Nanobody design against a DUF1127 protein

The site on this DUF1127 domain-containing protein from Rhodobacterales is a mostly helical surface where leucines, isoleucines and a valine lie among acidic side chains and a few arginines. A binder has to cover the nonpolar groups without stripping water from charges it cannot pair. Here the binder is a nanobody (VHH). All structures and binding effects below are computed predictions, and none has been measured.

Target sequence: MAQVINFPSATTTSGFGHGLFSAIARAVADYRLFLRTLTELRALNDRELRDLGISRYSIREIAYDSVYGR

Starting nanobody: QVQLQESGGGLEQAGDSLRLSCAASGLTSDVLLMGWFRQAPGKEREFVAYILGDRGVPYYTNSVKGRFTISRDNAKNTVYLQMNSLKPEDTAVYYCARRDRSSYSSDDSSNLYWGQGTQVTVSS

Predicted complex (target, then binder):
Amino acid sequence: MAQVINFPSATTTSGFGHGLFSAIARAVADYRLFLRTLTELRALNDRELRDLGISRYSIREIAYDSVYGR
Amino acid sequence: QVQLQESGGGLEQAGDSLRLSCAASGLTSDVLLMGWFRQAPGKEREFVAYILGDRGVPYYTNSVKGRFTISRDNAKNTVYLQMNSLKPEDTAVYYCARRDRSSYSSDDSSNLYWGQGTQVTVSS
């Protein structure tokens, strides 16, 4: 059962196709993390943003860079 | 709930280096942001540097870029501030701050925590 289930022979391009699916999965995970971070930064009230020195107008850029930037 | 303990402050000469540490303890959620802020006598508190998100992207105020380096040790829940090329205008009380990510969508409680501060004094 596990050996049969784990056989990737269900796809003729399993090596290449598997790598592509993994890249898509990572991209989806990154995008979900970006949206979560964006939502959390936007939920900060004005007092918290001022205390942290974050402009509400920079939140999208900051969230994007926190996931995709280096 | 979260407690922050700063350490490493002191008296230094201009041009010297100093490293601050801030260890977080208590029941913590995933971190959104952790970093350093400072308040000089007679001035408002200003941000110095913070690390944002899971990948630890650093942000610095302009006056410290190239001189200060922020880093994080996730295993120890600790953030560090390496302060090189110190100037007298860096004299301030340095505060550690931590903002945890919200747990699920049901909470709107603030998860912003501050340390007690550590004095850094730089003589000319």
């Amino acid at each position: 059962m596990a050996q049969v289930i784990n056989f990737p022979s269900a796809t003729t391009t399993s090596g290449f196709g598997h790598g592509l699916f993994s890249a898509i999965a990572r991209a989806v995970a990154d995008y979900r993390l970006f949206l979560r971070t964006l939502t959390e930064l936007r939920a900060l009230n004005d007092r918290e943003l001022r205390d942290l020195g974050i402009s509400r107008y920079s939140i999208r850029e900051i969230a994007y860079d926190s996931v995709y930037g280096r | 709930q979260v407690q922050l303990q700063e350490s490493g402050g002191g008296l230094e000469q201009a041009g010297d280096s100093l490293r601050l540490s801030c260890a977080a303890s208590g029941l913590t959620s995933d971190v959104l942001l952790m970093g350093w802020f400072r308040q000089a006598p007679g001035k408002e508190r200003e941000f110095v540097a913070y690390i944002l998100g899971d990948r630890g992207v650093p942000y610095y105020t302009n006056s410290v870029k190239g001189r200060f380096t922020i880093s994080r040790d996730n295993a120890k829940n600790t953030v560090y501030l390496q302060m090189n090329s110190l100037k007298p205008e860096d004299t301030a009380v340095y505060y550690c701050a931590r903002r945890d990510r919200s747990s699920y969508s049901s909470d709107d409680s603030s998860n912003l925590y501050w340390g007690q501060g550590t004095q850094v004094t730089v003589s000319s």

Residues are numbered sequentially along each chain, not by an antibody scheme. Substitutions are always in the binder, and each mutant is made from and compared with the working design, the best so far. At first this is the starting nanobody, which has no reliably predicted position on the target.

With R55Y + R101M, computed binding goes up, and the mutant becomes the working design. A defined complex appears. In CDR2, Y55 hydrogen-bonds to target D30 and lies against target D30, L33, V67 and R70. In CDR3, M101 rests on target R36 and E40. Neutral side chains may suit these spots better than arginines that would sit beside the target's own, but the two effects cannot be separated.

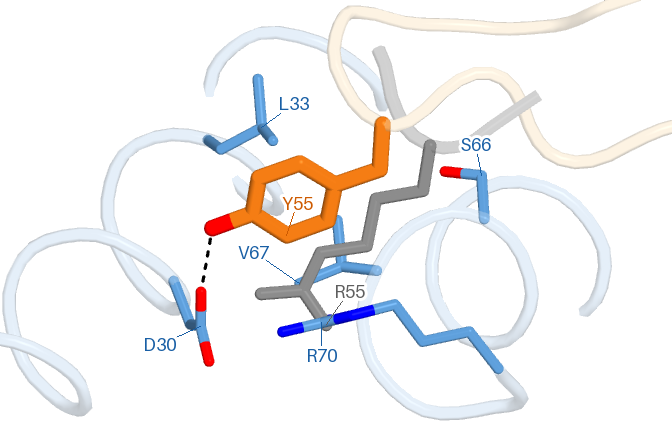
R55Y, with the old side chain in gray, the new one in orange and target D30, L33, S66, V67 and R70 in blue. Here and below, any dashes link polar atoms that lie close in one sampled model; a bond that most other predictions lack is treated as absent in the text.

D30V + S102H leaves computed binding essentially unchanged and is not kept. In CDR1, V30 still touches target R36 but gives up the aspartate's salt bridge. In CDR3, H102 keeps serine's hydrogen bonds to target E40, packs against that residue and adds a backbone hydrogen bond to target R36. Binder F47 and Y50 also gain contacts around target L52. The gains and the loss may cancel.

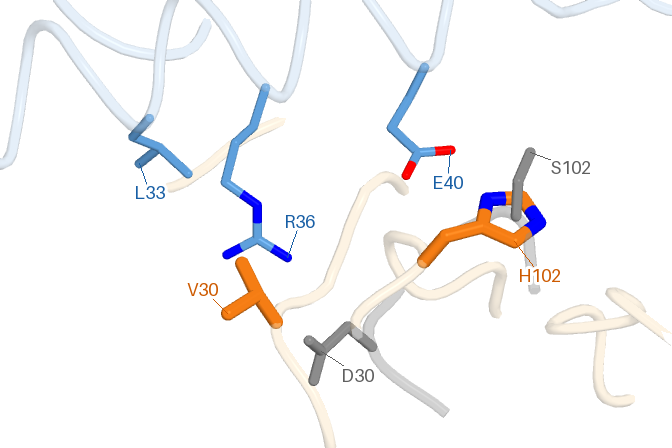
S102H and D30V beside target L33, R36 and E40.

Y55F + R99H sends computed binding sharply down, and the binder can no longer be placed reliably. Phenylalanine lacks the hydroxyl that Y55 can offer target D30. Histidine, shorter and mostly neutral, is unlikely to replace R99 of CDR3, which lies on target L44 and forms a salt bridge with target E48. Either loss could be responsible.

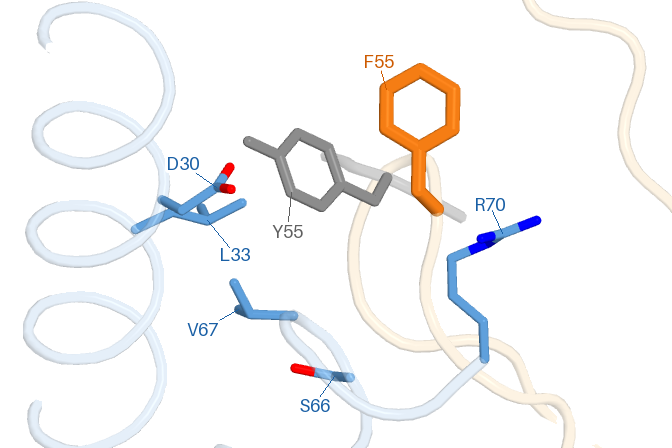
Y55F with target D30, L33, S66, V67 and R70.

For L33V + Y59T, computed binding also goes far down, with no dependable structure. Binder L33 in CDR1 only grazes target L52 and I54, while Y59 in CDR2 hydrogen-bonds to the target backbone at I62 and S66. Threonine has a hydroxyl too, but probably cannot reach as far.

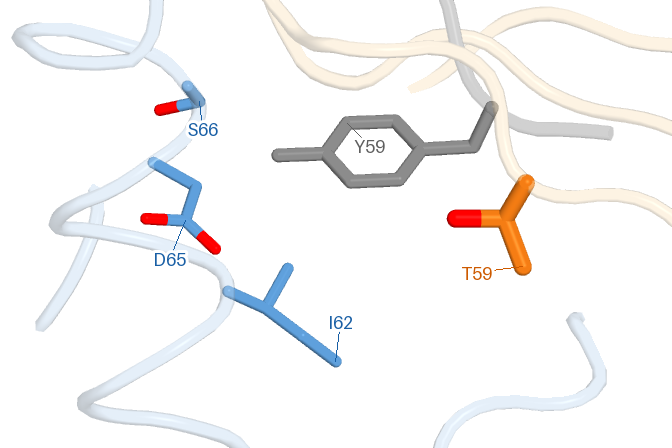
Y59T near target I62, D65 and S66.

Y55K + V57A brings computed binding down and leaves the binding mode uncertain. Lysine could in principle pair with target D30, but it has no ring to lay over target L33 and V67. Alanine trims the CDR2 side chain that rests on target S66. Lost packing is a plausible cause at both positions.

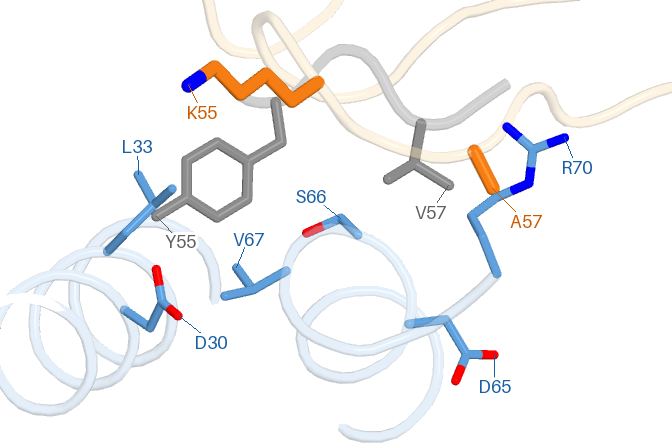
Y55K and V57A among target D30, L33, D65, S66, V67 and R70.

With L32Q + D54L, computed binding goes down steeply, and no clear complex emerges. In the working design, L32 of CDR1 sits against target E40 and L41, and D54 of CDR2 against target L33. A polar amide beside target L41 looks less suitable than a leucine beside target L33, though this mutant cannot assign the blame.

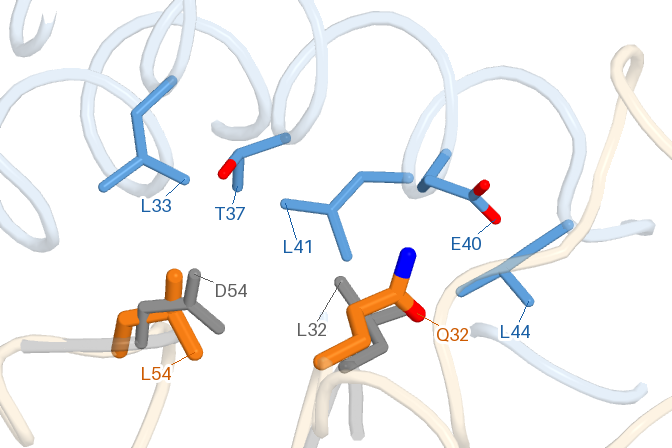
L32Q and D54L with target L33, T37, E40, L41 and L44.

L33V + L52G takes computed binding a long way down, and the placement becomes unreliable. Glycine removes the CDR2 leucine that contacts target I62 and S66, and may loosen the loop. L33V now figures in two large losses, so binder L33 could matter more than its light contacts suggest.

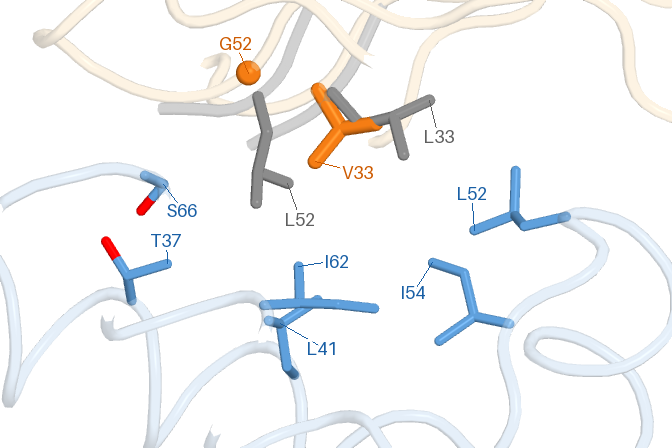
L52G and L33V laid onto the working design's pose, with target T37, L41, L52, I54, I62 and S66.

D54L + R99G drives computed binding far down, again without a trustworthy structure. Leucine could still offer target L33 a surface, as the aspartate does. Glycine, however, can neither pack on target L44 nor pair with target E48, which makes the missing arginine the likelier cause.

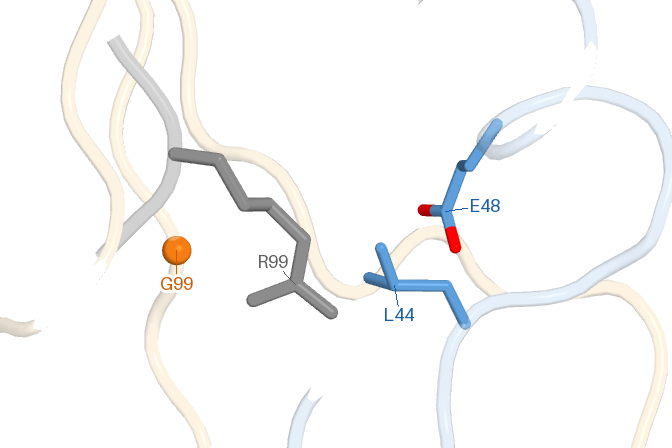
R99G beside target L44 and E48.

With Y59D + S102G, computed binding goes down heavily and the complex is poorly defined. Aspartate has neither the reach nor the hydrogen-bond donor of the tyrosine that meets the backbone of target I62 and S66. Glycine removes the serine hydroxyl available to target E40 and probably makes CDR3 more flexible.

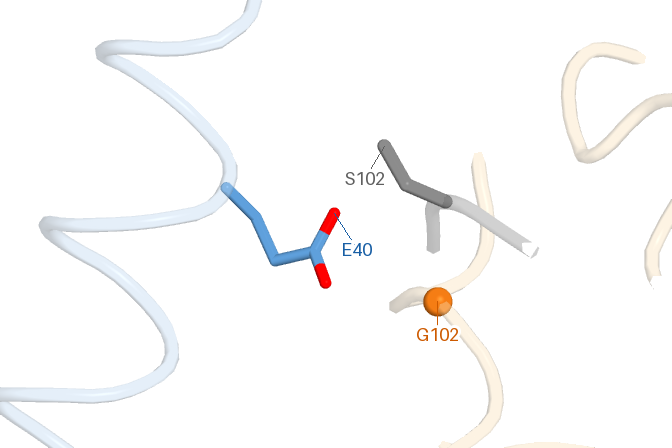
S102G next to target E40.

L32I + V57N moves computed binding far down, with no reliable pose. Isoleucine is as nonpolar as leucine but branches closer to the backbone, which may spoil the fit against target E40 and L41. At the same time, a polar amide replaces the valine on target S66, so shape and polarity are both suspects.

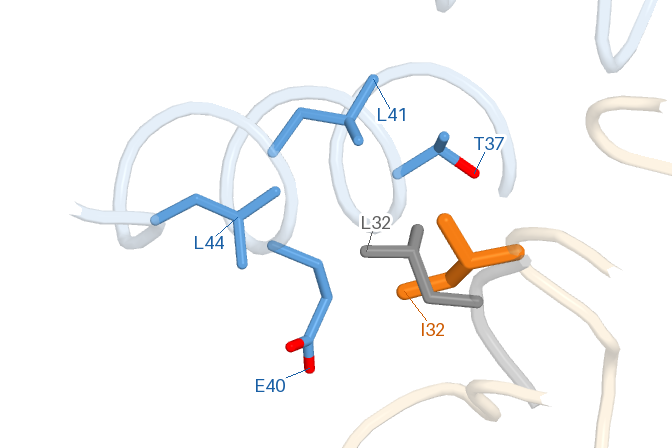
L32I with target T37, E40, L41 and L44.

For D30E + Y55N + L112Y, computed binding goes down and the binder shifts on the target. Binder E30 preserves the salt bridge to target R36. In CDR3, Y112 packs and hydrogen-bonds with target E48, which leucine only brushes. N55 abandons the tyrosine's contacts with target D30 and L33 and bonds to the backbone of target S66 and V67 instead. Binder L33 and F47 gain contacts, while binder F37, L52 and S102 each lose some. Losing the ring at position 55 may outweigh the gains.

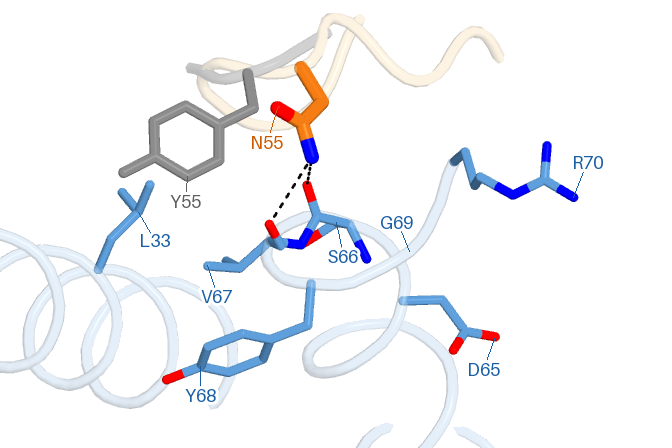
Y55N with target L33 and the target stretch from D65 to R70.

L32W + S102N pushes computed binding sharply down and leaves no convincing complex. Tryptophan may be too bulky for the space that leucine fills against target E40 and L41. Asparagine may also fail to reproduce serine's hydrogen bonds to target E40.

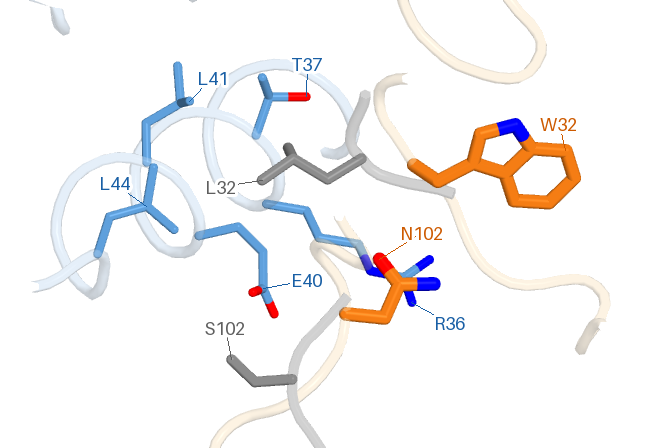
L32W and S102N laid onto the working design's pose, with target R36, T37, E40, L41 and L44.

With Y50G + V57I, computed binding goes down by a wide margin, and the binder's position is uncertain. Glycine deletes the CDR2 ring that rests on target I54, whereas isoleucine adds just one carbon near target S66. The lost ring seems the larger disturbance.

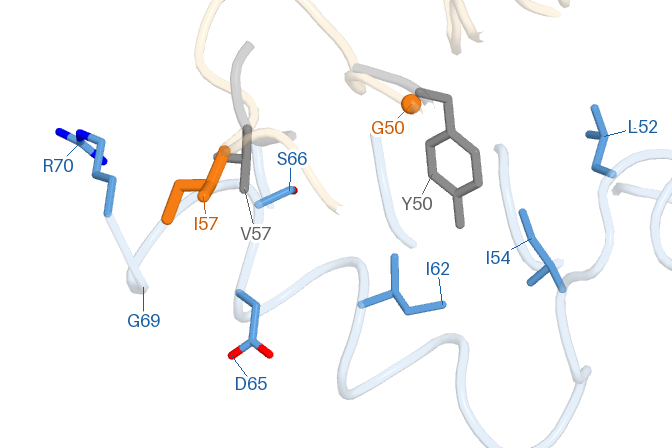
V57I and Y50G laid onto the working design's pose, with target L52, I54, I62, D65 and S66.

D54L + M101Y + S102H makes computed binding go up, and all three substitutions enter the working design. Y101 keeps methionine's contacts with target R36 and E40, extends to target L33 and T37, and hydrogen-bonds to that threonine. A broad ring with a polar tip appears well matched to this mixed helical face. H102 retains the hydrogen bonds to target E40 and adds packing, while binder L54 gives target L33 a nonpolar neighbor in place of a charged one.

No single substitution can take the credit. The result does show that D54L can be tolerated, which points toward L32Q and R99G in the earlier losses.

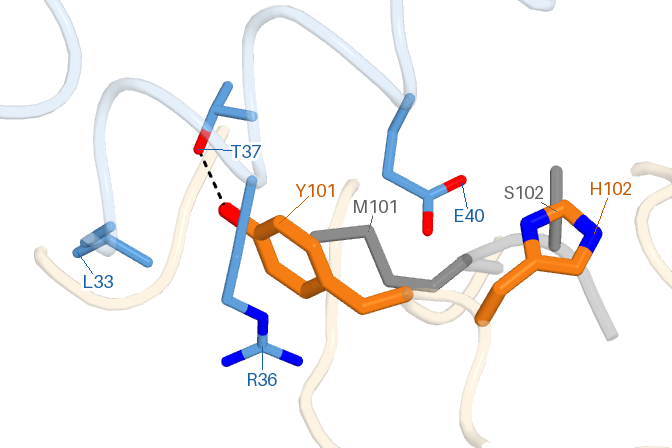
M101Y and S102H against target L33, R36, T37 and E40.

D30G + L32W sends computed binding far down from this new level, with no dependable pose. Glycine gives up the salt bridge to target R36, and tryptophan replaces the leucine on target E40. Because the mutant containing D30V loses the same bridge at no net cost, crowding by tryptophan is the more likely explanation, although glycine could also unsettle CDR1.

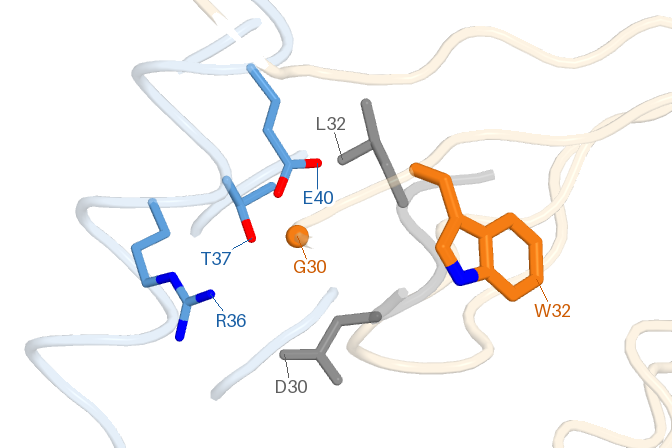
L32W and D30G near target R36, T37 and E40.

With V57F + Y101L, computed binding goes down. L101 still touches target R36 and E40 but loses target L33 and T37, including the hydrogen bond. F57, despite its size, only skims target D65, whereas valine sits on target S66. Binder Y55 and R99 lose packing too, so the cost seems to spread beyond the substituted positions.

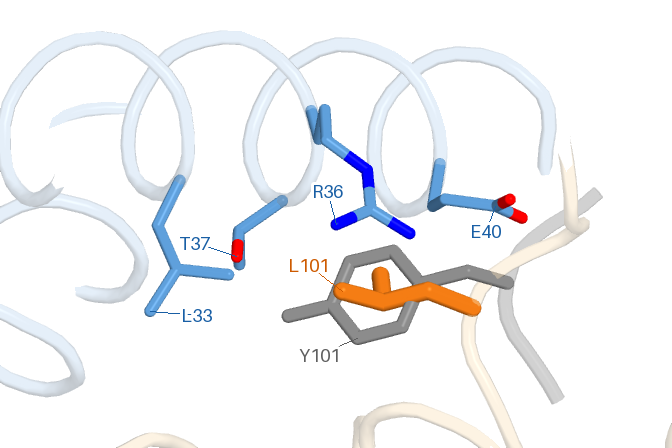
Y101L with target L33, R36, T37 and E40.

Y55R + H102S restores two starting residues, and computed binding goes down. R55 forms a salt bridge with target D30 but lacks tyrosine's packing on target D30, L33 and V67. S102 keeps the hydrogen bonds to target E40 without histidine's packing. Polar partners remain at both positions, which suggests that the surface covered by the rings matters.

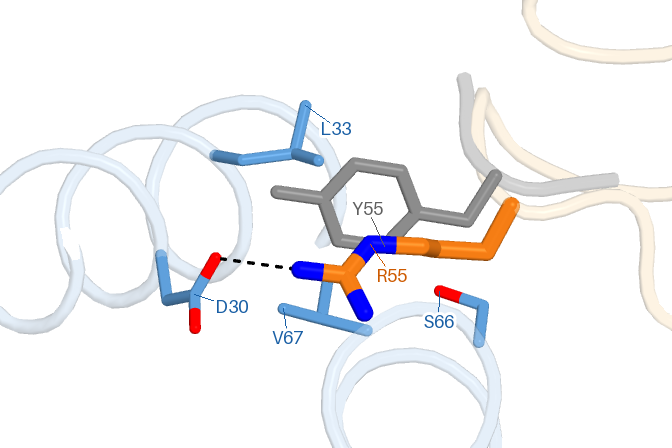
Y55R beside target D30, L33, S66 and V67.

Y101R + H102S takes computed binding much further down than the working design, and no reliable complex remains. The previous mutant shares H102S yet keeps a defined pose, so Y101R probably explains the larger fall. Arginine would bring a positive charge close to target R36, in place of a ring that spans target L33, R36, T37 and E40.

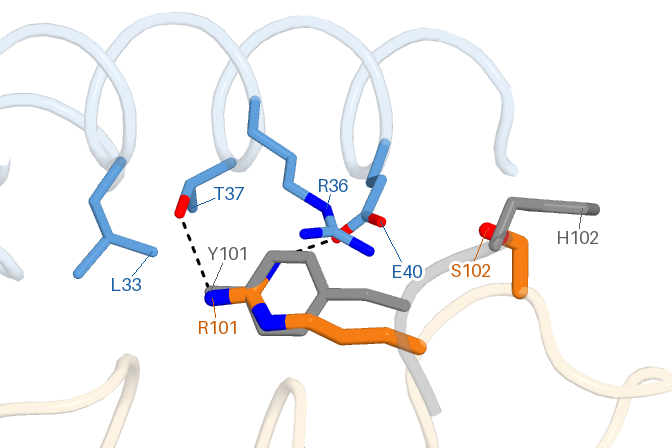
Y101R and H102S with target L33, R36, T37 and E40.

With V57L + L112F, computed binding goes up, and both substitutions are kept. L57 holds the contact with target S66 and also reaches target D65. F112 packs against target E48, where the leucine it replaces has no consistent contact. Both appear to extend the covered surface without adding charge near acidic residues, though their separate shares are unknown.

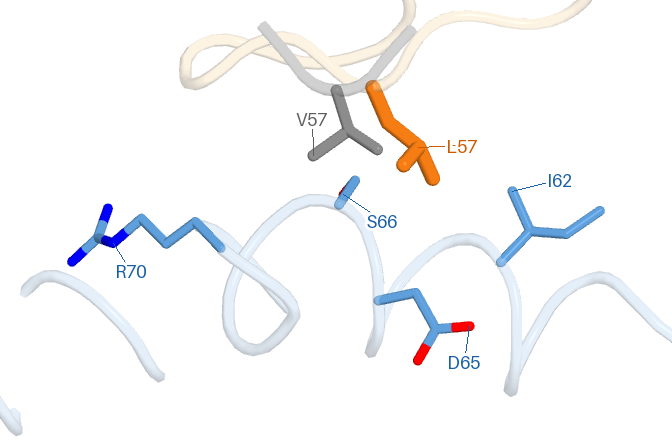
V57L near target I62, D65, S66 and R70.

This mutant is the best design overall, differing from the start by D54L + R55Y + V57L + R101Y + S102H + L112F. Its computed binding is far above that of the starting nanobody, and its interface is predicted with moderate confidence.

Final nanobody: QVQLQESGGGLEQAGDSLRLSCAASGLTSDVLLMGWFRQAPGKEREFVAYILGLYGLPYYTNSVKGRFTISRDNAKNTVYLQMNSLKPEDTAVYYCARRDYHSYSSDDSSNFYWGQGTQVTVSS

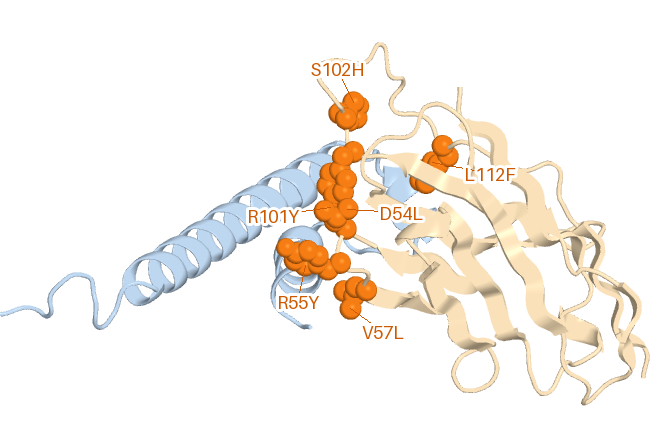
The whole final complex, with the target in pale blue, the binder in pale orange and side chains that differ from the start as orange spheres.

For this target, the predictions favor a binder that covers the helical surface with rings able to form hydrogen bonds: tyrosine at 55 over target D30, L33 and V67, tyrosine at 101 across target L33 to E40, and histidine at 102 on target E40. Around these they favor nonpolar side chains, with leucine at binder positions 32, 54 and 57 and phenylalanine at 112. Binder L33, F37, F47 and Y50 gather around target L52, and binder L52 meets target L41. Of the salt bridges, binder R99 with target E48 looks worth preserving, while binder D30 with target R36 seems more negotiable. Binder Y59 is also best retained, although the final contacts do not explain why.

The predictions disfavor positive charge at binder positions 55 and 101, a changed shape or polarity at 32, and glycine in place of contacting side chains. Since every mutant combines substitutions, these preferences are inferences, but the recurring pattern is that computed binding goes up when packing grows and the polar partners stay in place.